The surface we want to cover has two parts: a patch of strands and loops, where hydrophobic side chains lie among arginines, and a highly charged tail at the C-terminus. Both belong to the small ribosomal subunit protein bS6 of Buchnera aphidicola subsp. Baizongia pistaciae.

Here is the target: MRHYEIILLIHPDCSEKLPIMIEKFKKLVIGYKGRIHRLEDWGRRQLAYSINKLHKAHYFLMNIEVPSNCIQDLSNTFRYDDLVIRNIIMHVKKSVTEISPMLKSKEDKLDKKDRVVVS

And here is our starting minibinder, 85 residues long: GGPIEIIRQRDPYGLILILVRRDDKYYAAHEMPFTDIFEIIEVTKEEWEELDKDQKLYFDIANGKEVEYVRSAEEALKVMLEKLN

Computed backbone of the complex, before any changes:
């Protein structure tokens, strides 16, 4: 059993199908005797930068505890679902991780393009 | 191997883009909106140059590619440099 954080970017026009999609993902987790520690619907968000030519995406977060073969089946399920634009699956040491719900650009010193060549 | 070239910039929309190349290996990493997560992809020479010249958007190039995810720009650079070996 490992802990995973999953972020899904879902096509913005499929809000009616979202409950059915989420129930399918939950059934898969439970079928592997996994646990769902956190589910967050971040809603539809306006992208300042298009992804797959879409200017909006529905963000959904899951923190789960599953065996590694479950994560492989979930990954395949996401890849073959045309409504899932991106699937981000990351192993974490412990679930119940607080994710920054909106990451603003941090102040840093990178105001311009920086090019370095190392021999 | 030959020299390693590393480019760090913000794209036109303020998200961080990192490009690395060495010999015939080309990689890009890009910040995901609303997260601290970065995507890492392998790109062709032509795609790398298009990103370097702001001629194409990262997510248009990344569409359909295999993606690796990491939690910071620093981790993205480290992973990409390891891939150049």
């Amino acid at each position: 059993m490992r802990h995973y954080e999953i972020i899904l970017l879902i096509h913005p026009d499929c809000s009616e199908k979202l409950p059915i999609m989420i129930e399918k993902f939950k059934k898969l987790v439970i079928g592997y005797k996994g646990r769902i520690h956190r589910l967050e619907d971040w809603g539809r968000r306006q992208l300042a930068y298009s992804i797959n030519k879409l200017h909006k995406a529905h963000y959904f977060l899951m923190n789960i505890e599953v065996p590694s073969n479950c994560i492989q089946d979930l990954s395949n399920t996401f890849r073959y679902d045309d409504l899932v634009i991106r699937n981000i699956i990351m192993h974490v040491k412990k679930s119940v991780t607080e994710i920054s719900p909106m990451l603003k650009s941090k102040e840093d010193k990178l105001d311009k393009k920086d090019r370095v060549v190392v021999s | 191997g030959g020299p390693i070239e590393i480019i760090r910039q913000r794209d036109p929309y303020g998200l961080i883009l990192i490009l690395v190349r060495r010999d015939d290996k080309y990689y890009a990493a890009h910040e995901m909106p609303f997260t601290d997560i970065f995507e890492i992809i392998e790109v062709t020479k032509e795609e790398w140059e298009e990103l370097d010249k702001d001629q194409k958007l990262y997510f248009d190039i990344a569409n359909g590619k295999e993606v690796e995810y990491v939690r910071s720009a620093e981790e993205a650079l480290k992973v990409m440099l390891e891939k150049l070996n």

The binder's first strand pairs, backbone to backbone, with Asp114, Val116 and Val118 in the target's tail. Elsewhere, its side chains settle around the target's Tyr49 and Ile51, and against Ile88 and Met90. Every structure and every change in binding here comes from computation, not measurement. We compare each mutant with the incumbent, the best design so far.

We begin with F59Q, in the binder's second helix, which is predicted to bind more weakly. Phe59 rests against the target's Tyr49 and Ile51, and a polar glutamine is probably a poor replacement for that ring. The mutant cannot be placed reliably on the target, so we have no new contacts to inspect. We keep the starting design.

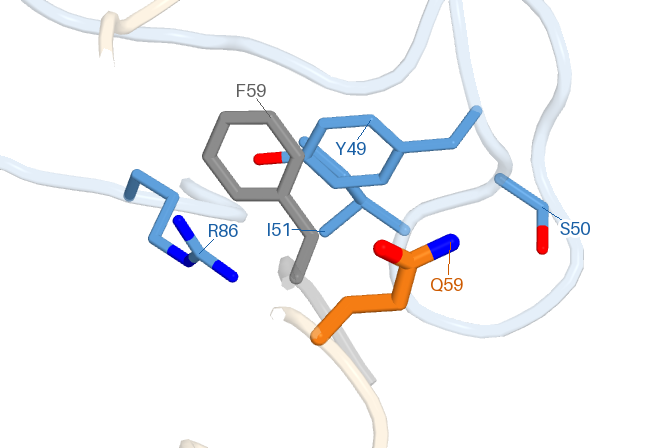
F59Q, with the old side chain in gray, the new one in orange, and target residues including Tyr49 and Ile51 in blue. These views use one predicted model apiece and draw its polar contacts as dashes; the text follows the consensus of the predictions, so the two can differ.

Next come F34Y, in a loop, and D52E, in the first helix. Together they rank far higher. Tyr34 keeps the old ring's contacts with the target's Arg45, Gln46 and Tyr59, reaches Met102, and adds a hydrogen bond to the Gln46 backbone. Glu52 preserves the salt bridges to the target's Lys113 and Arg115, while trading a backbone hydrogen bond with Lys113 for packing. Each substitution extends a side chain while keeping its character, and either could account for the gain. This is our new incumbent.

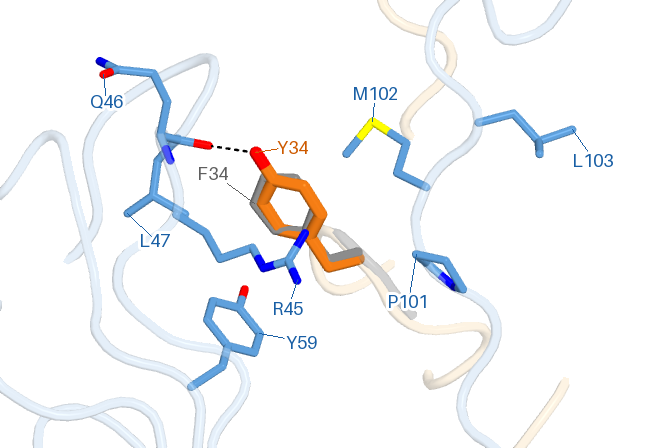
F34Y among the target's Arg45, Gln46, Tyr59 and Met102.

Y13N, in the loop after the first strand, leaves the ranking essentially unchanged. Asparagine lies against the target's Ala48 just as tyrosine does, which suggests that this contact has no need of a large ring. We do not carry it forward.

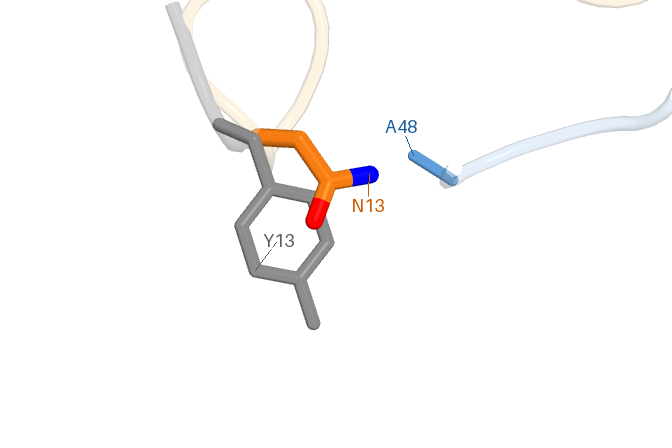
Y13N beside the target's Ala48.

Now take E39W, in the fourth strand: it is expected to reduce affinity sharply. Glu39 forms a salt bridge with the target's Arg86. Tryptophan removes the charge and adds considerable bulk, and either might be the trouble, since the modelling yields no dependable complex. Glutamate stays.

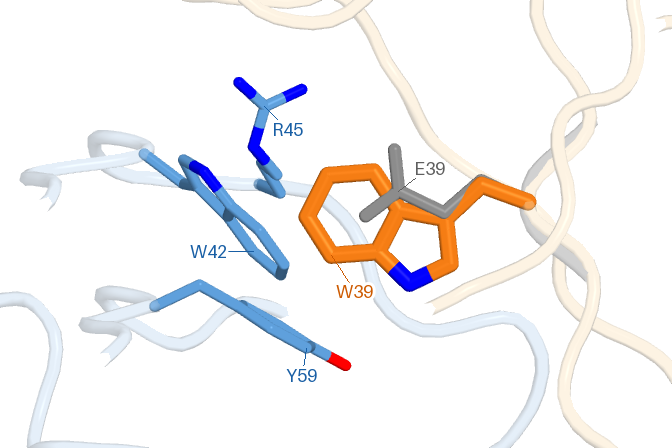
E39W, with the old binder laid onto the new pose and the target's Trp42, Arg45 and Tyr59 drawn.

A mutant combining R10K, L15S, I41A and M80A comes out about level by the score. In the first strand, Lys10 keeps the backbone pairing with the target's Lys112 and adds a salt bridge to Asp108. In the second, Ser15 gives up leucine's contact with the target's Tyr49. Binder positions 41 and 80 have no lasting contact with the target before or after. Gains and losses may cancel, and the incumbent stands.

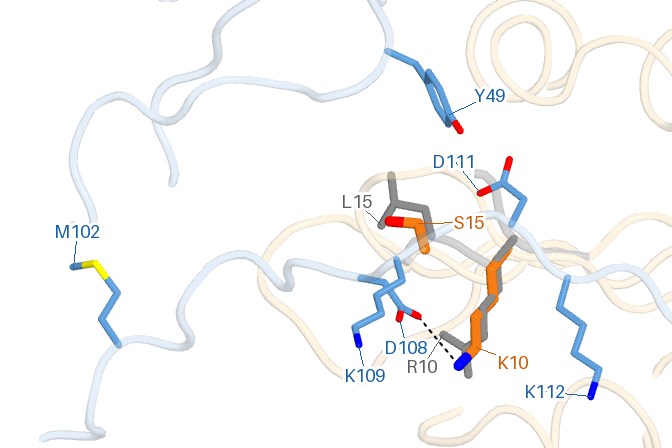
R10K and L15S, with the target's Tyr49, Asp108 and Lys112.

With R8W, H30L, K56V and F59V, we get what is expected to be a far weaker binder. In the incumbent, Arg8 pairs through its backbone with the target's Asp114, while His30, Lys56 and Phe59 gather around the target's Tyr49, with His30 also hydrogen bonding to it. Rebuilding so much of that tyrosine's surroundings is a plausible cause, but the mutant's placement is too uncertain to tell. We set it aside.

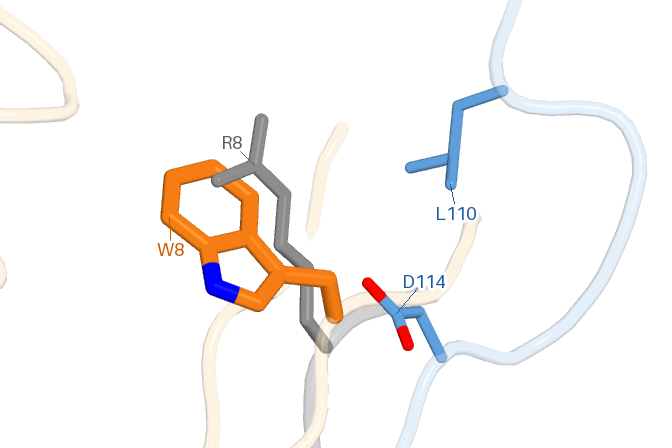
R8W near the target's Leu110 and Asp114.

The combination of R10K, E31Y, M32D and E52Y ranks far lower, and it too lacks a trustworthy bound structure. Tyr52 cannot replace glutamate's salt bridges to the target's Lys113 and Arg115. Asp32 puts a charge where methionine grazes the target's Leu9, Arg86 and Ile88, a partly hydrophobic spot. Both look costly, though we cannot separate them from the substitutions at Arg10, which pairs with the tail, or Glu31, which has no steady partner on the target. None is kept.

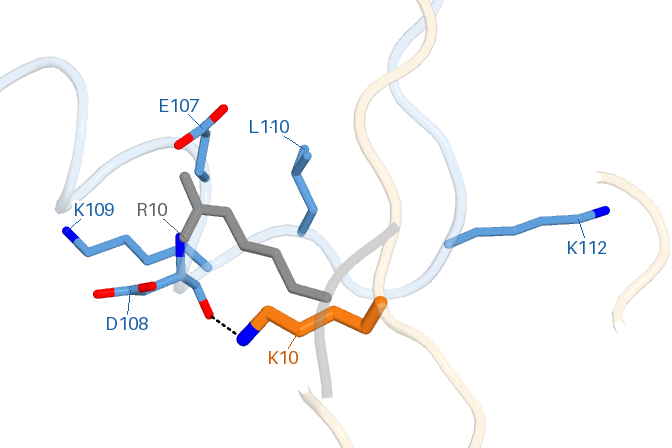
R10K alongside the target's Glu107, Asp108 and Lys112.

What about P12E, Y13D, E52K and R71P? This mutant is predicted to bind much more weakly. Lys52 reverses a charge facing the target's Lys113 and Arg115, so repulsion is likely. Pro71 removes a loop arginine that bridges to the target's Glu5 and leans on Met90. The new acids replace residues near the target's Asp111 and Ala48. With no reliable complex, the blame remains unassigned, and the incumbent holds.

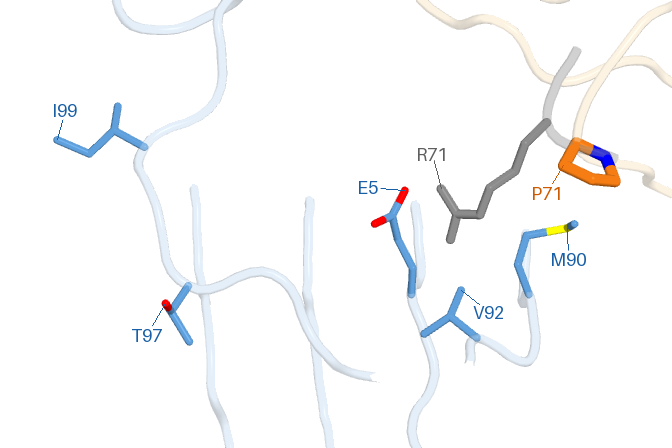
R71P near the target's Glu5 and Met90.

Y13N returns with another loop substitution, D36S, and the pair is far inferior by the score. Asp36 only brushes the target's Ser100, whereas Ser36 hydrogen bonds to it and touches Leu103. Asn13 still meets the target's Ala48. Elsewhere, however, the binder loses Arg10's backbone pairing with Lys112, along with Leu15's packing and His30's hydrogen bond to Tyr49. Since Y13N alone is neutral, suspicion falls on D36S in this setting, perhaps through those distant losses. We stay with the incumbent.

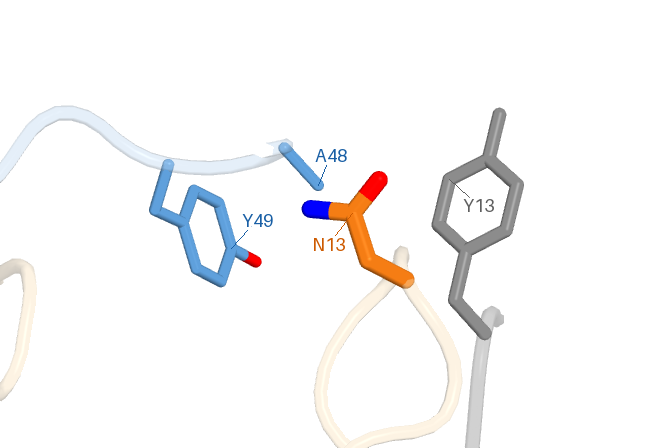
Y13N with the target's Ala48 and Tyr49.

Now we take Y13N and D36S together with L15S and I16V, both in the second strand. This set is expected to enhance affinity, and it becomes the incumbent. Asn13, Ser15 and Ser36 make only glancing contacts with the target, and Val16, like isoleucine before it, makes none that persists. The binder's Gln55 gains a hydrogen bond to Tyr49, while Arg10 again loses its backbone pairing. So L15S, I16V or both turn an unfavorable pair into a favorable set, in a way the contacts do not explain.

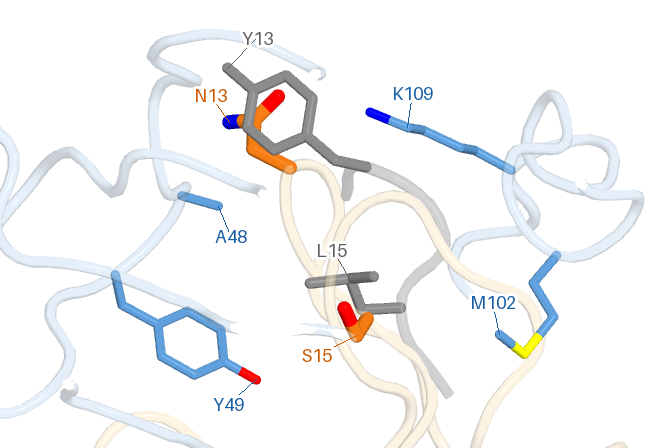
Y13N and L15S, with the target's Ala48, Tyr49 and Lys109.

On this new background, R10E with P12E is predicted to bind far more weakly. Glu10 actually gains a salt bridge to the target's Lys109 and pairs with the Lys112 backbone. But Glu12 loses proline's contact with the target's Asp111, and the binder's Gln55 no longer hydrogen bonds to Tyr49. Extra acids may sit badly near the target's Glu107, Asp108 and Asp111, or the loop may need proline's rigidity. Neither substitution survives.

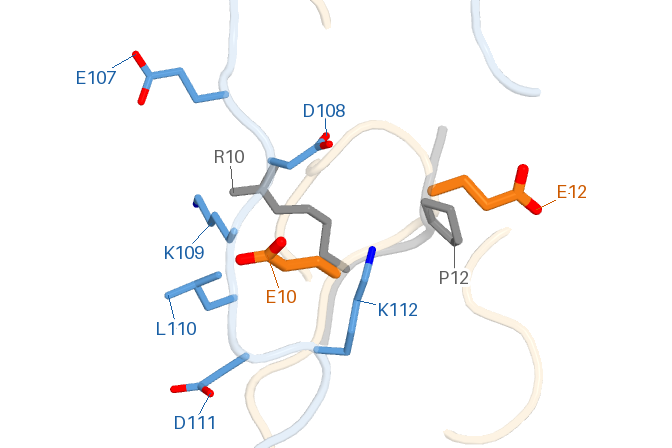
R10E and P12E beside the target's stretch from Glu107 to Lys112.

R10K by itself makes no appreciable difference to predicted binding. Arginine lies against the target's Lys109; lysine instead forms a salt bridge with Glu107, hydrogen bonds to the Asp108 backbone and touches Leu110. This stretch seems to accommodate either long, positive side chain, and we retain arginine.

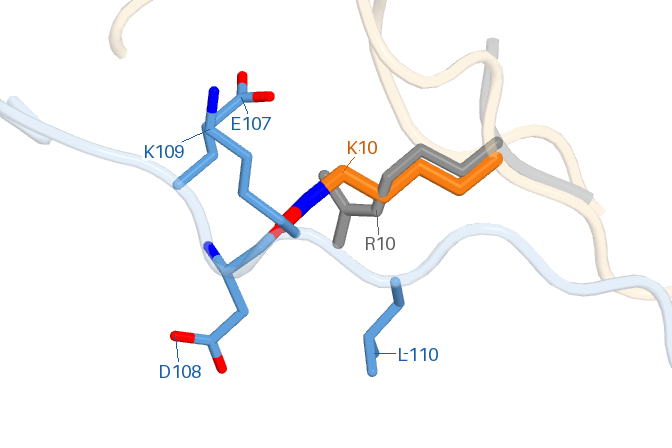
R10K with the target's Glu107, Asp108, Lys109 and Leu110.

E31I, in the third strand, ranks slightly higher and is carried forward. Neither side chain holds a steady contact with the target, so the effect is probably indirect, perhaps reflecting isoleucine's preference for strands. Elsewhere, the binder's Arg10 recovers its backbone pairing with Lys112, and Asp11 gains a hydrogen bond to the target's Tyr49 as His30 and Gln55 lose theirs.

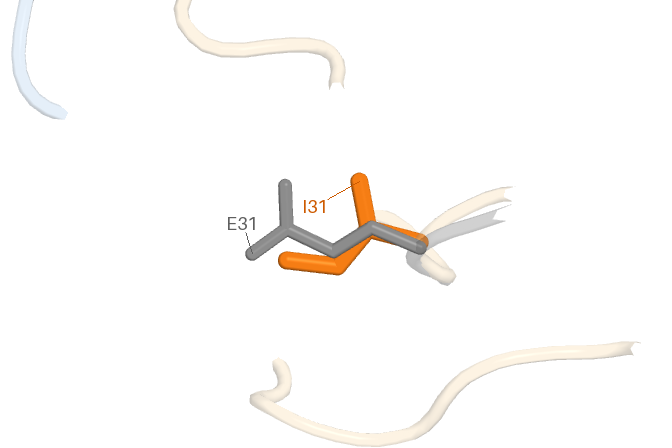
E31I, with no target residue close enough to be drawn.

Q55D, in the second helix, is expected to give a weaker binder. Gln55 lies against the target's Tyr49, while the shorter, charged aspartate hydrogen bonds to it and touches Leu110. Meanwhile the binder's Asp11 loses its hydrogen bond to Tyr49, Ser15 its packing there, and Asn13 its contact with Ala48. The new bond may come at the expense of a better arrangement, and glutamine remains.

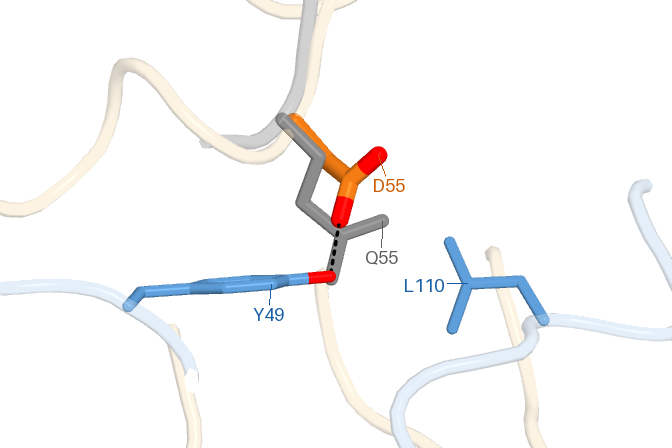
Q55D with the target's Tyr49 and Leu110.

Our best design therefore carries Y13N, L15S, I16V, E31I, F34Y, D36S and D52E. It ranks far higher than the start, with moderate confidence in its predicted interface.

Here is its sequence: GGPIEIIRQRDPNGSVLILVRRDDKYYAAHIMPYTSIFEIIEVTKEEWEELEKDQKLYFDIANGKEVEYVRSAEEALKVMLEKLN

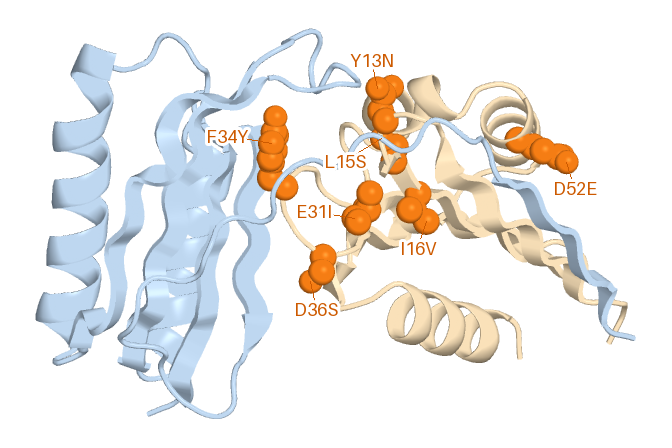
The whole final complex, with the target in pale blue, the binder in pale orange, and side chains that differ from the start as orange spheres.

So what does this target want? Along its tail, the predictions favor a partner strand, paired through the backbones of binder residues 4, 6, 8 and 10, with acids at 5 and 52 to meet the tail's positive charges. On the patch, they favor an aromatic ring at binder position 34, where tyrosine, together with Glu52, brings the largest gain. They also favor keeping the binder's Phe59 against Ile51 and its Glu39 opposite Arg86. The best design covers the target's Ile88 and Met90 with Met32, Ile37, Tyr69 and Arg71, and surrounds Tyr49 with Asp11, Ser15, His30, Gln55 and Lys56.

There is room for arginine or lysine at binder position 10, and for tyrosine or asparagine at 13. The predictions discourage glutamine at 59, tryptophan at 39 and aspartate at 55. Less certainly, because these substitutions come in groups, they discourage losing the acid at 52 or adding acids at 10 and 12. And they favor Ser36 only in company with the second-strand substitutions, so judge each substitution in the design that will carry it.